A phenylalanine in a loop, with a glycine on one side and a histidine on the other, is the most distinctive residue of this site. The target was a phytocyanin domain-containing protein from Dendrobium, or possibly one domain of it, and the binder was a nanobody of 124 residues. All the structures and outcomes below came from computation, and none from experiment.

Target sequence: MAQQRLWVALLVILLLKSKPTESNHYVVGDNEGWTYGVSSWPKGKVFYHNNVLVCMYEAVFNYQAGFHNVVRVNRHEYETCQPNPNSKTYDSGHDELRLKRGMNYFICSVPGHCHDGGMNISINAL

Starting nanobody: EVQLVESGGGLVRAGGSLRLSCAASLRTSTFRILGMGWFRQDPGKEREFVAAIAAKDDYTSYPDSVKGRFTISKDNARNAVYLQMNNLKPEDTAVYYCAVELLRLDAKRAKYYWGQGTQVTVSS

Structure prediction before any mutation:
Amino acid sequence: MAQQRLWVALLVILLLKSKPTESNHYVVGDNEGWTYGVSSWPKGKVFYHNNVLVCMYEAVFNYQAGFHNVVRVNRHEYETCQPNPNSKTYDSGHDELRLKRGMNYFICSVPGHCHDGGMNISINAL
Amino acid sequence: EVQLVESGGGLVRAGGSLRLSCAASLRTSTFRILGMGWFRQDPGKEREFVAAIAAKDDYTSYPDSVKGRFTISKDNARNAVYLQMNNLKPEDTAVYYCAVELLRLDAKRAKYYWGQGTQVTVSS
């Protein structure tokens, strides 16, 4: 009884210390933000999709307004860095975009930023 | 290691024009300028985006409040950016800051650098 309570207490402490590092907001690029070379940022991270009945999960893009933009794209547009001309472009400098279940693709469409600058990310949201 | 030198601010009557200039001086390391721009700030308010131009291409961006009145341009050889401000209004009165996004090629990381600001005052 006392030994089981100790092991249970240690497991609870370990679980509390190992609480998920995920949040309702995934800050793209962390403190560096949405900038050159961000393409590797999602690696090794776990993402969940937005479910308004359970929890709001969004990708947050921080940058200086006017220097970059954010365009949600499909896989082909992501691979070619060529967004549809009619796509919505987010350019406020602080954009919060909901994650859909499955693959989410985002690029900066400023010339040269996606292809040459690595301003493209893919997020598999569970 | 990076200096931004702003000039061209001053006092002007409503309807007048000013031209702001900003040059980036790069002292060390190989840097690549990714873009340059102008922001403005009134006392007690947040900094407002005014104009930006990408270093590659002629891609420019403006908020609606200045479209058609302000024009940003660049001189890549001088690492300089200019803001032509026409048909100035009293609400354009602010401190105007130059900003640059620089990529450090050795670290493959980009950062923003800011000038000290130049005052623009538009009188009625």

Residues are numbered sequentially along each chain, without an antibody numbering scheme. Every edit was made in the nanobody, and each mutant was compared with the reference, meaning the best design up to that point.

In the starting model, the target's Phe67 was surrounded by the nanobody's Phe39, Ala52, Glu101 and Tyr112. CDR2 reached the target's Val110, Pro111 and Asp116, CDR1 met its Tyr36, and CDR3 made polar contacts with its Glu32, Thr35, Gln64 and His68.

## Mutant 1: positions 52 and 57

Ala52Phe and Asp57Tyr together had a strongly negative predicted effect. In the reference, these CDR2 residues sat close against the target, Ala52 on Gly66 and Phe67, and Asp57 on Pro111. The mutant could not be placed reliably, so its new contacts were unknown. A phenyl ring may have been too large for the space that alanine's methyl group occupied, although the tyrosine could also have interfered.

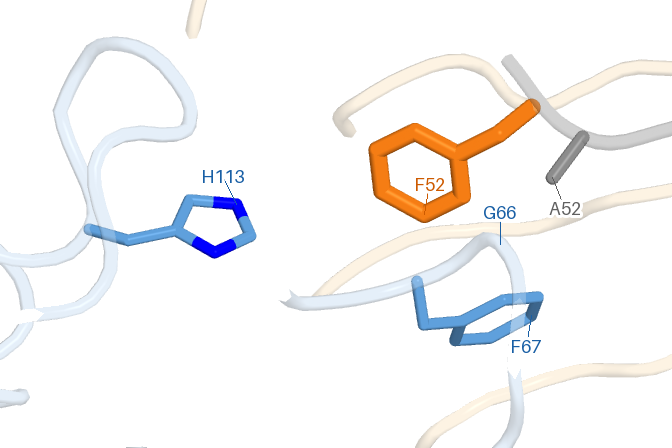
Ala52Phe near the target's Gly66, Phe67 and His113, with the old side chain in gray, the new one in orange and target residues in blue. Here and below, any dashes link polar atoms that lie close in one sampled model; some don't hold up in repeat predictions, and the text doesn't count them.

## Mutant 2: positions 109 and 110

With Arg109Ser and Ala110Gly in CDR3, the modelled interaction stayed about the same. Arg109 had formed a salt bridge with the target's Glu32, whereas the short, neutral serine only grazed Glu32, Thr35 and Tyr36. The nanobody's residue 110 made marginal contact both before and after. The salt bridge therefore seemed dispensable in this pairing, perhaps because water competes well for exposed charges. The starting design remained the reference.

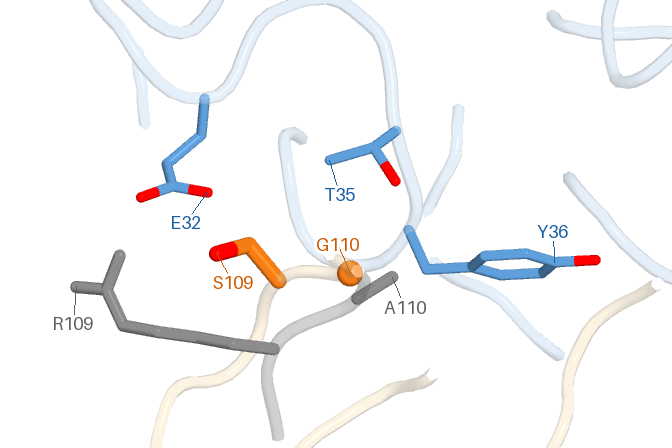
Arg109Ser and Ala110Gly beside the target's Glu32, Thr35 and Tyr36.

## Mutant 3: positions 61 and 109

The pair Ser61Glu and Arg109Lys made the modelled interaction much weaker. Ser61 in CDR2 had lightly brushed the target's Gly66, and Arg109 had paired with its Glu32. No dependable binding geometry emerged for the mutant. Lysine preserves the positive charge, while glutamate adds both length and charge near the target's backbone. That made Ser61Glu the likelier cause, though this mutant could not separate the two.

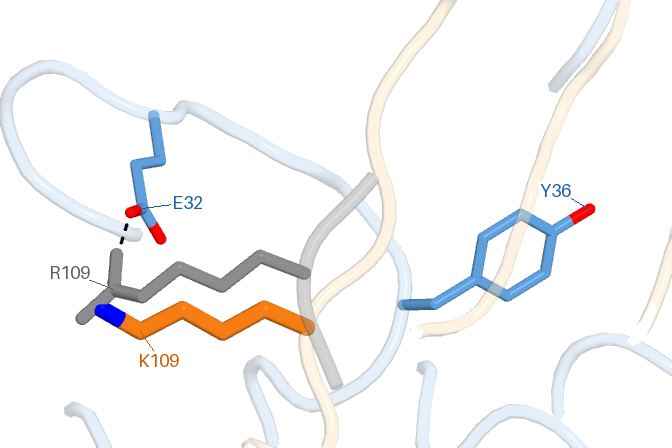
Arg109Lys with the target's Glu32 and Tyr36.

## Mutant 4: positions 34 and 54

Leu34Trp came with Ala54Leu, and the predicted effect was strongly negative. Leu34 in CDR1 had rested against the target's Tyr36, while Ala54 in CDR2 only just reached its Val110. Larger hydrophobic side chains can bury more surface, but only where there is room for them. The mutant's position on the target was uncertain, and crowding at either place was a plausible reason.

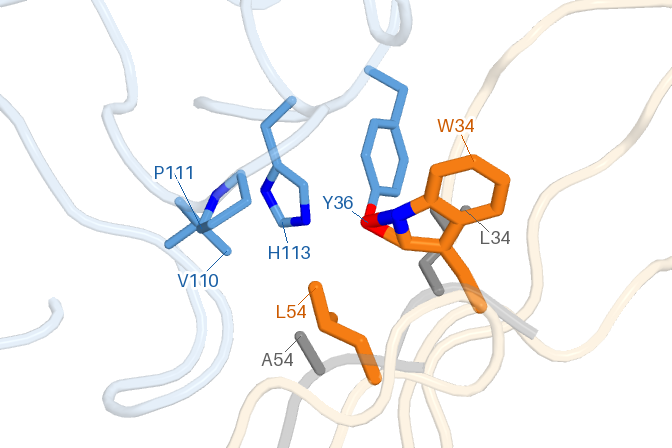
Leu34Trp and Ala54Leu among the target's Tyr36, Val110, Pro111 and His113.

## Mutant 5: positions 36 and 61

After Met36Leu and Ser61Gly, the modelled interaction got weaker. Met36 in CDR1 had made only glancing contact with the target's Phe67, as Ser61 had with its Gly66, yet the mutant had no well-defined placement. Such faint contacts did not explain the result. A branched leucine or a more flexible glycine may have disturbed the nanobody's own structure.

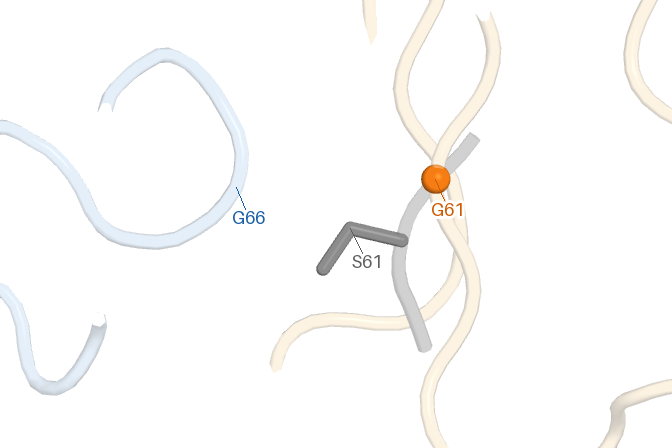
Ser61Gly next to the target's Gly66.

## Mutant 6: positions 56 and 109

Lys56Val and Arg109Lys had a positive predicted effect. In CDR2, Lys56 gave up its salt bridge with the target's Asp116, and the valine just brushed Pro111. In CDR3, Lys109 kept the contact and salt bridge that arginine had made with the target's Glu32. The nanobody's Leu34 also eased away from the target's Tyr36.

These contacts offered no clear reason for the gain, and neither edit could be credited alone. Lysine at 109 was evidently acceptable here, which pointed further toward Ser61Glu as the trouble in mutant 3. This mutant became the reference, and both edits were carried forward.

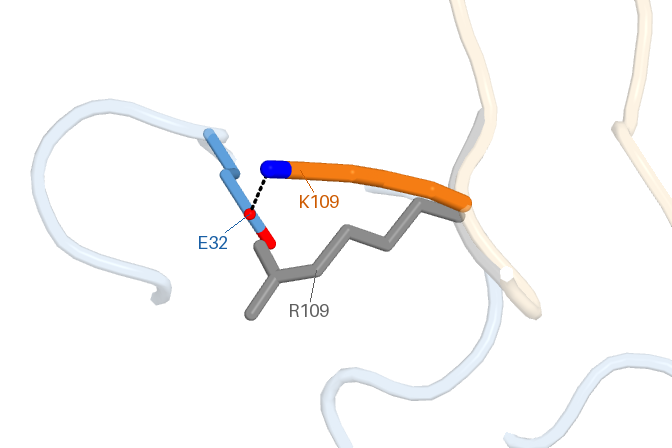
Arg109Lys facing the target's Glu32.

## Mutant 7: positions 59 and 112

Combining Tyr59Arg with Tyr112Phe weakened the modelled interaction greatly. Tyr59 in CDR2 had lain against the target's Val110 and Pro111. Tyr112 in CDR3 had contacted the target's Gln64 and Phe67 and hydrogen-bonded to the Gln64 backbone. The mutant yielded no trustworthy arrangement. Arginine brought a charge toward a nonpolar patch, and phenylalanine lacked tyrosine's hydroxyl, so either edit could have been responsible.

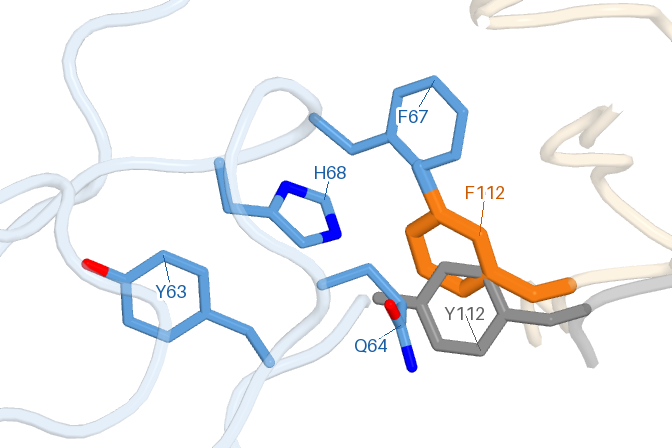
Tyr112Phe with the target's Tyr63, Gln64, Phe67 and His68.

## Mutant 8: positions 59 and 112

For Tyr59Asp with Tyr112Lys, the predicted effect was strongly negative. The rings that had covered the target's Val110 and Pro111 on one side, and its Gln64 and Phe67 on the other, were both replaced by charged groups. The model could not settle on a complex. Burying a charge against nonpolar surface means stripping away water with little in return, which probably suited neither position.

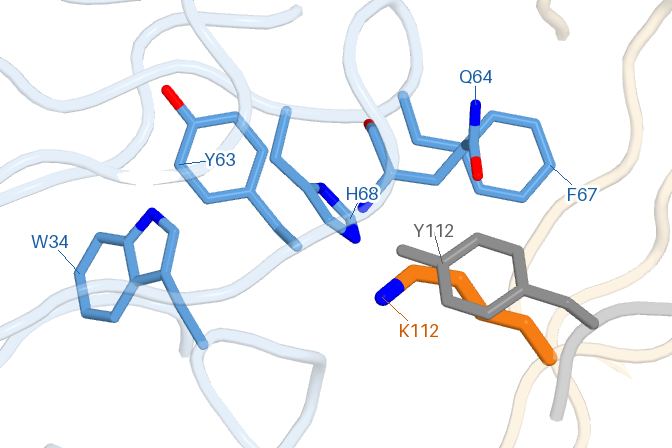
Tyr112Lys near the target's Trp34, Tyr63, Gln64, Phe67 and His68.

## Mutant 9: positions 32 and 52

The modelled interaction became far weaker with Arg32Met and Ala52Glu. The nanobody's Arg32, in CDR1, had only skimmed the target's Tyr36, while Ala52 had fitted against its Gly66 and Phe67. The mutant's own contacts could not be established. A long, charged side chain in alanine's small space seemed the more likely cause, though the edits were not tested apart.

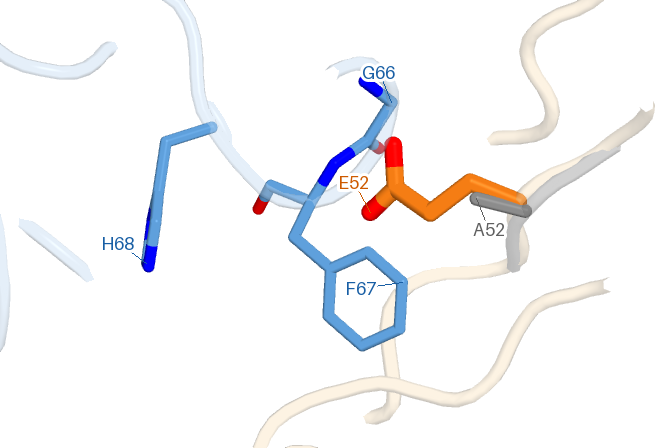
Ala52Glu, with the mutant laid onto the earlier design's pose, near the target's Gly66, Phe67 and His68.

## Mutant 10: positions 35 and 37

Gly35Val and Gly37Met produced a large negative predicted effect. Both CDR1 glycines had been in faint contact with the target's Phe67, and the mutant could not be docked with any certainty. The new side chains may have intruded on the space for that ring, or valine's branching may have strained the backbone. The result did not show whether each position needed glycine.

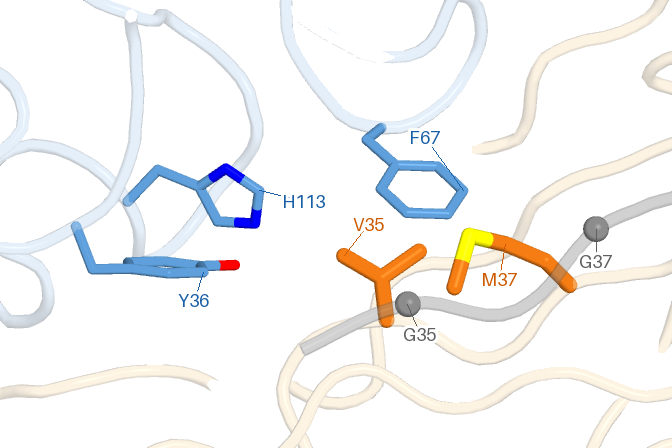
Gly35Val and Gly37Met by the target's Tyr36, Phe67 and His113.

## Mutant 11: position 52

Ala52Asn, made alone, weakened the modelled interaction. Alanine had touched both Gly66 and Phe67 of the target, but asparagine kept only the Gly66 contact. Here the loss could be assigned to one edit. Together with the phenylalanine and glutamate mutants, it suggested that position 52 suited a small nonpolar group that let the target's ring come close.

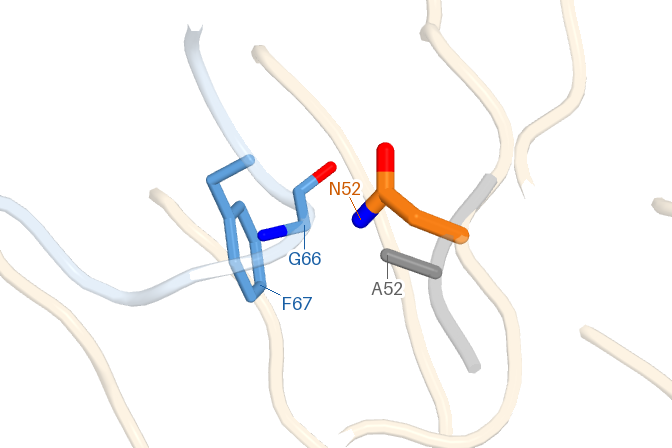
Ala52Asn against the target's Gly66 and Phe67.

## Mutant 12: positions 32 and 59

When Arg32Leu was paired with Tyr59Leu, the predicted effect was strongly negative. The nanobody's Arg32 had been at the fringe of the target's Tyr36, and Tyr59 had spanned its Val110 and Pro111. No reliable complex was obtained. If position 59 was responsible, hydrophobicity alone was insufficient there, and the reach and flat face of a ring may have mattered.

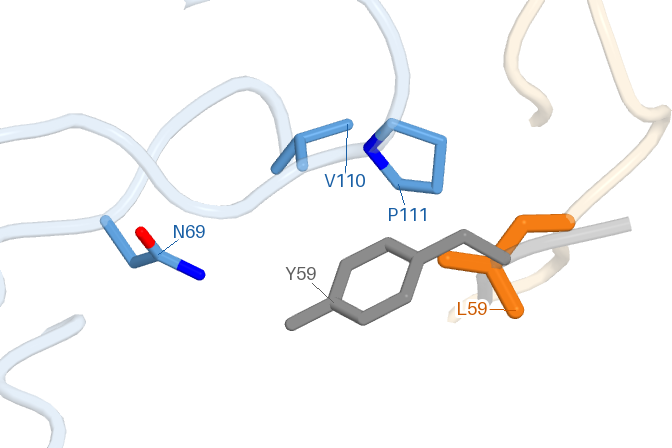
Tyr59Leu near the target's Asn69, Val110 and Pro111.

## Mutant 13: positions 56 and 99

Val56Phe and Ala99Gly left the modelled interaction weaker. Valine had brushed the target's Pro111, but the larger phenylalanine found no consistent partner. Residue 99 in CDR3 stayed in marginal contact with the target's Phe67.

Elsewhere, the nanobody's Asp57 lost the target's Pro111, and Leu103 in CDR3 lost its Tyr36. Leu34 regained the target's Tyr36 and Phe39 reached its Gln64, but these gains apparently did not compensate.

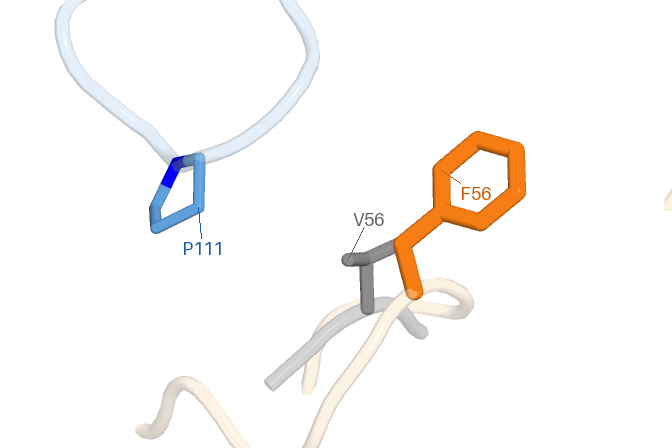
Val56Phe beside the target's Pro111.

## Mutant 14: positions 56 and 59

A negative predicted effect followed Val56Leu and Tyr59Thr. Leucine reached further than valine and met the target's Gly112. Threonine kept the tyrosine's contact with the target's Pro111 but lost Val110. The nanobody's Leu34 also took over from Leu103 against the target's Tyr36. Reduced coverage of the nonpolar patch was a reasonable explanation, consistent with the other Tyr59 replacements, although each had come with a second edit.

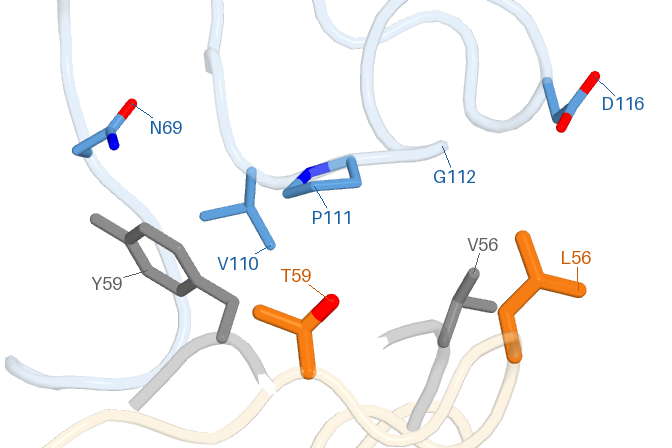
Tyr59Thr and Val56Leu with the target's Asn69, Val110, Pro111, Gly112 and Asp116.

## Mutant 15: positions 103 and 112

With Leu103Phe and Tyr112Ile, both in CDR3, the modelled interaction got much weaker. Phenylalanine made less contact with the target's Tyr36 than leucine had. Isoleucine still lay against the target's Gln64 and Phe67, but the hydrogen bond to the Gln64 backbone disappeared, as did the one from the nanobody's Glu101 to the target's Thr35.

Leu34 and Glu101 gained contact with the target's Tyr36, and Phe39 with its Gln64. The mutant thus suggested that extra surface contact could not replace well-placed hydrogen bonds, though neither edit was isolated.

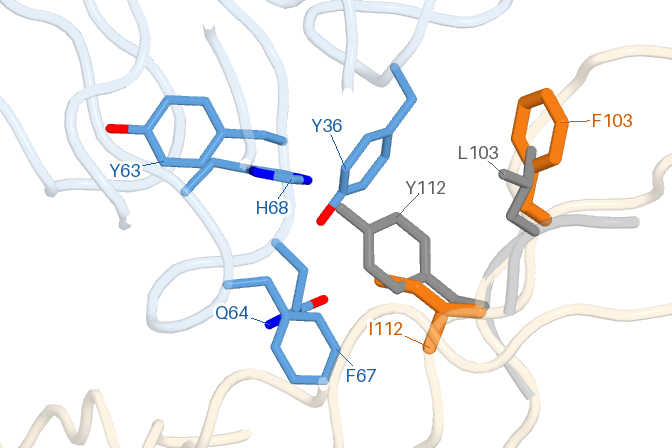
Tyr112Ile and Leu103Phe around the target's Tyr36, Tyr63, Gln64, Phe67 and His68.

## Mutant 16: position 34

The single edit Leu34Ile made the modelled interaction stronger. In the reference, this CDR1 leucine only grazed the target's Tyr36 and His113, whereas isoleucine sat firmly against Tyr36. The two side chains are isomers, so the gain probably came from shape, with branching nearer the backbone presenting a better surface to the ring. The edit was kept in the new reference.

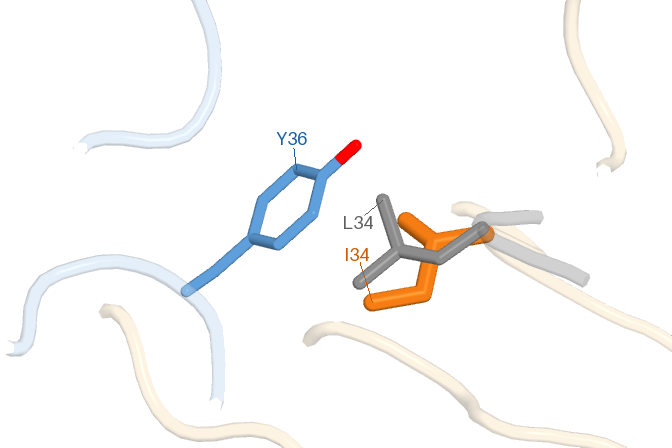
Leu34Ile next to the target's Tyr36.

## Mutant 17: positions 32 and 35

For Arg32Glu and Gly35Asn in CDR1, the predicted effect was positive. The nanobody's Arg32 had no persistent target contact in this reference, and glutamate only brushed the target's Tyr36. Glycine had scarcely reached the target's Phe67, but asparagine lay against it and hydrogen-bonded to its backbone. The nanobody's Ala110 also gained contact with the target's Thr35.

The asparagine was the likelier contributor, though it was not tested alone. Its amide could pair with the backbone in a way that valine's side chain in mutant 10 could not. Both edits were retained.

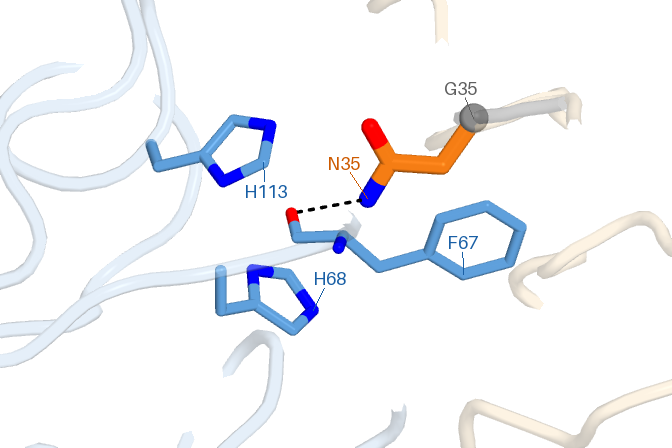
Gly35Asn with the target's Phe67, His68 and His113.

## The resulting design

Mutant 17 was the best design overall, carrying Arg32Glu, Leu34Ile, Gly35Asn, Lys56Val and Arg109Lys. Its modelled interaction was far stronger than that of the starting nanobody, and its interface was predicted with confidence.

Final nanobody: EVQLVESGGGLVRAGGSLRLSCAASLRTSTFEIINMGWFRQDPGKEREFVAAIAAVDDYTSYPDSVKGRFTISKDNARNAVYLQMNNLKPEDTAVYYCAVELLRLDAKKAKYYWGQGTQVTVSS

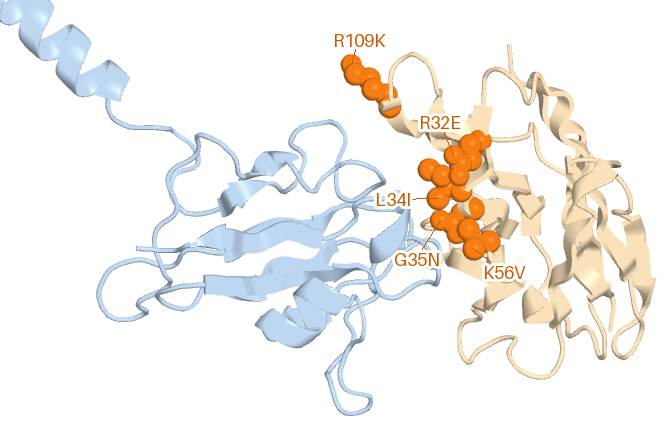
The whole final complex, with the target in pale blue, the nanobody in pale orange and the side chains that differ from the start as orange spheres.

## What this target wanted

The predictions favored a close fit around the target's loop from Gln64 to His68. The nanobody supplied a small Ala52 against Gly66 and Phe67, and Asn35 bonded to the Phe67 backbone. Its Tyr112 provided both a ring and a hydrogen bond to the Gln64 backbone, while Glu101 bonded to the target's Thr35 and His68. Framework residues Phe39, Phe49 and Trp114 lined the same loop, although they and Glu101 were never edited.

On the flanks, the models preferred isoleucine at nanobody position 34 against the target's Tyr36, and tyrosine at 59 across its Val110 and Pro111, with Asp57 alongside. Salt bridges appeared less important. The best design kept Lys109 paired with the target's Glu32, but had a compact valine at 56 and no bridge to Asp116.

The predictions argued most directly against a larger, polar residue at nanobody position 52. Paired edits also cautioned against replacing Tyr59 or Tyr112, changing Ser61, adding bulk at 34 and 54, and filling 35 and 37 with hydrophobic side chains.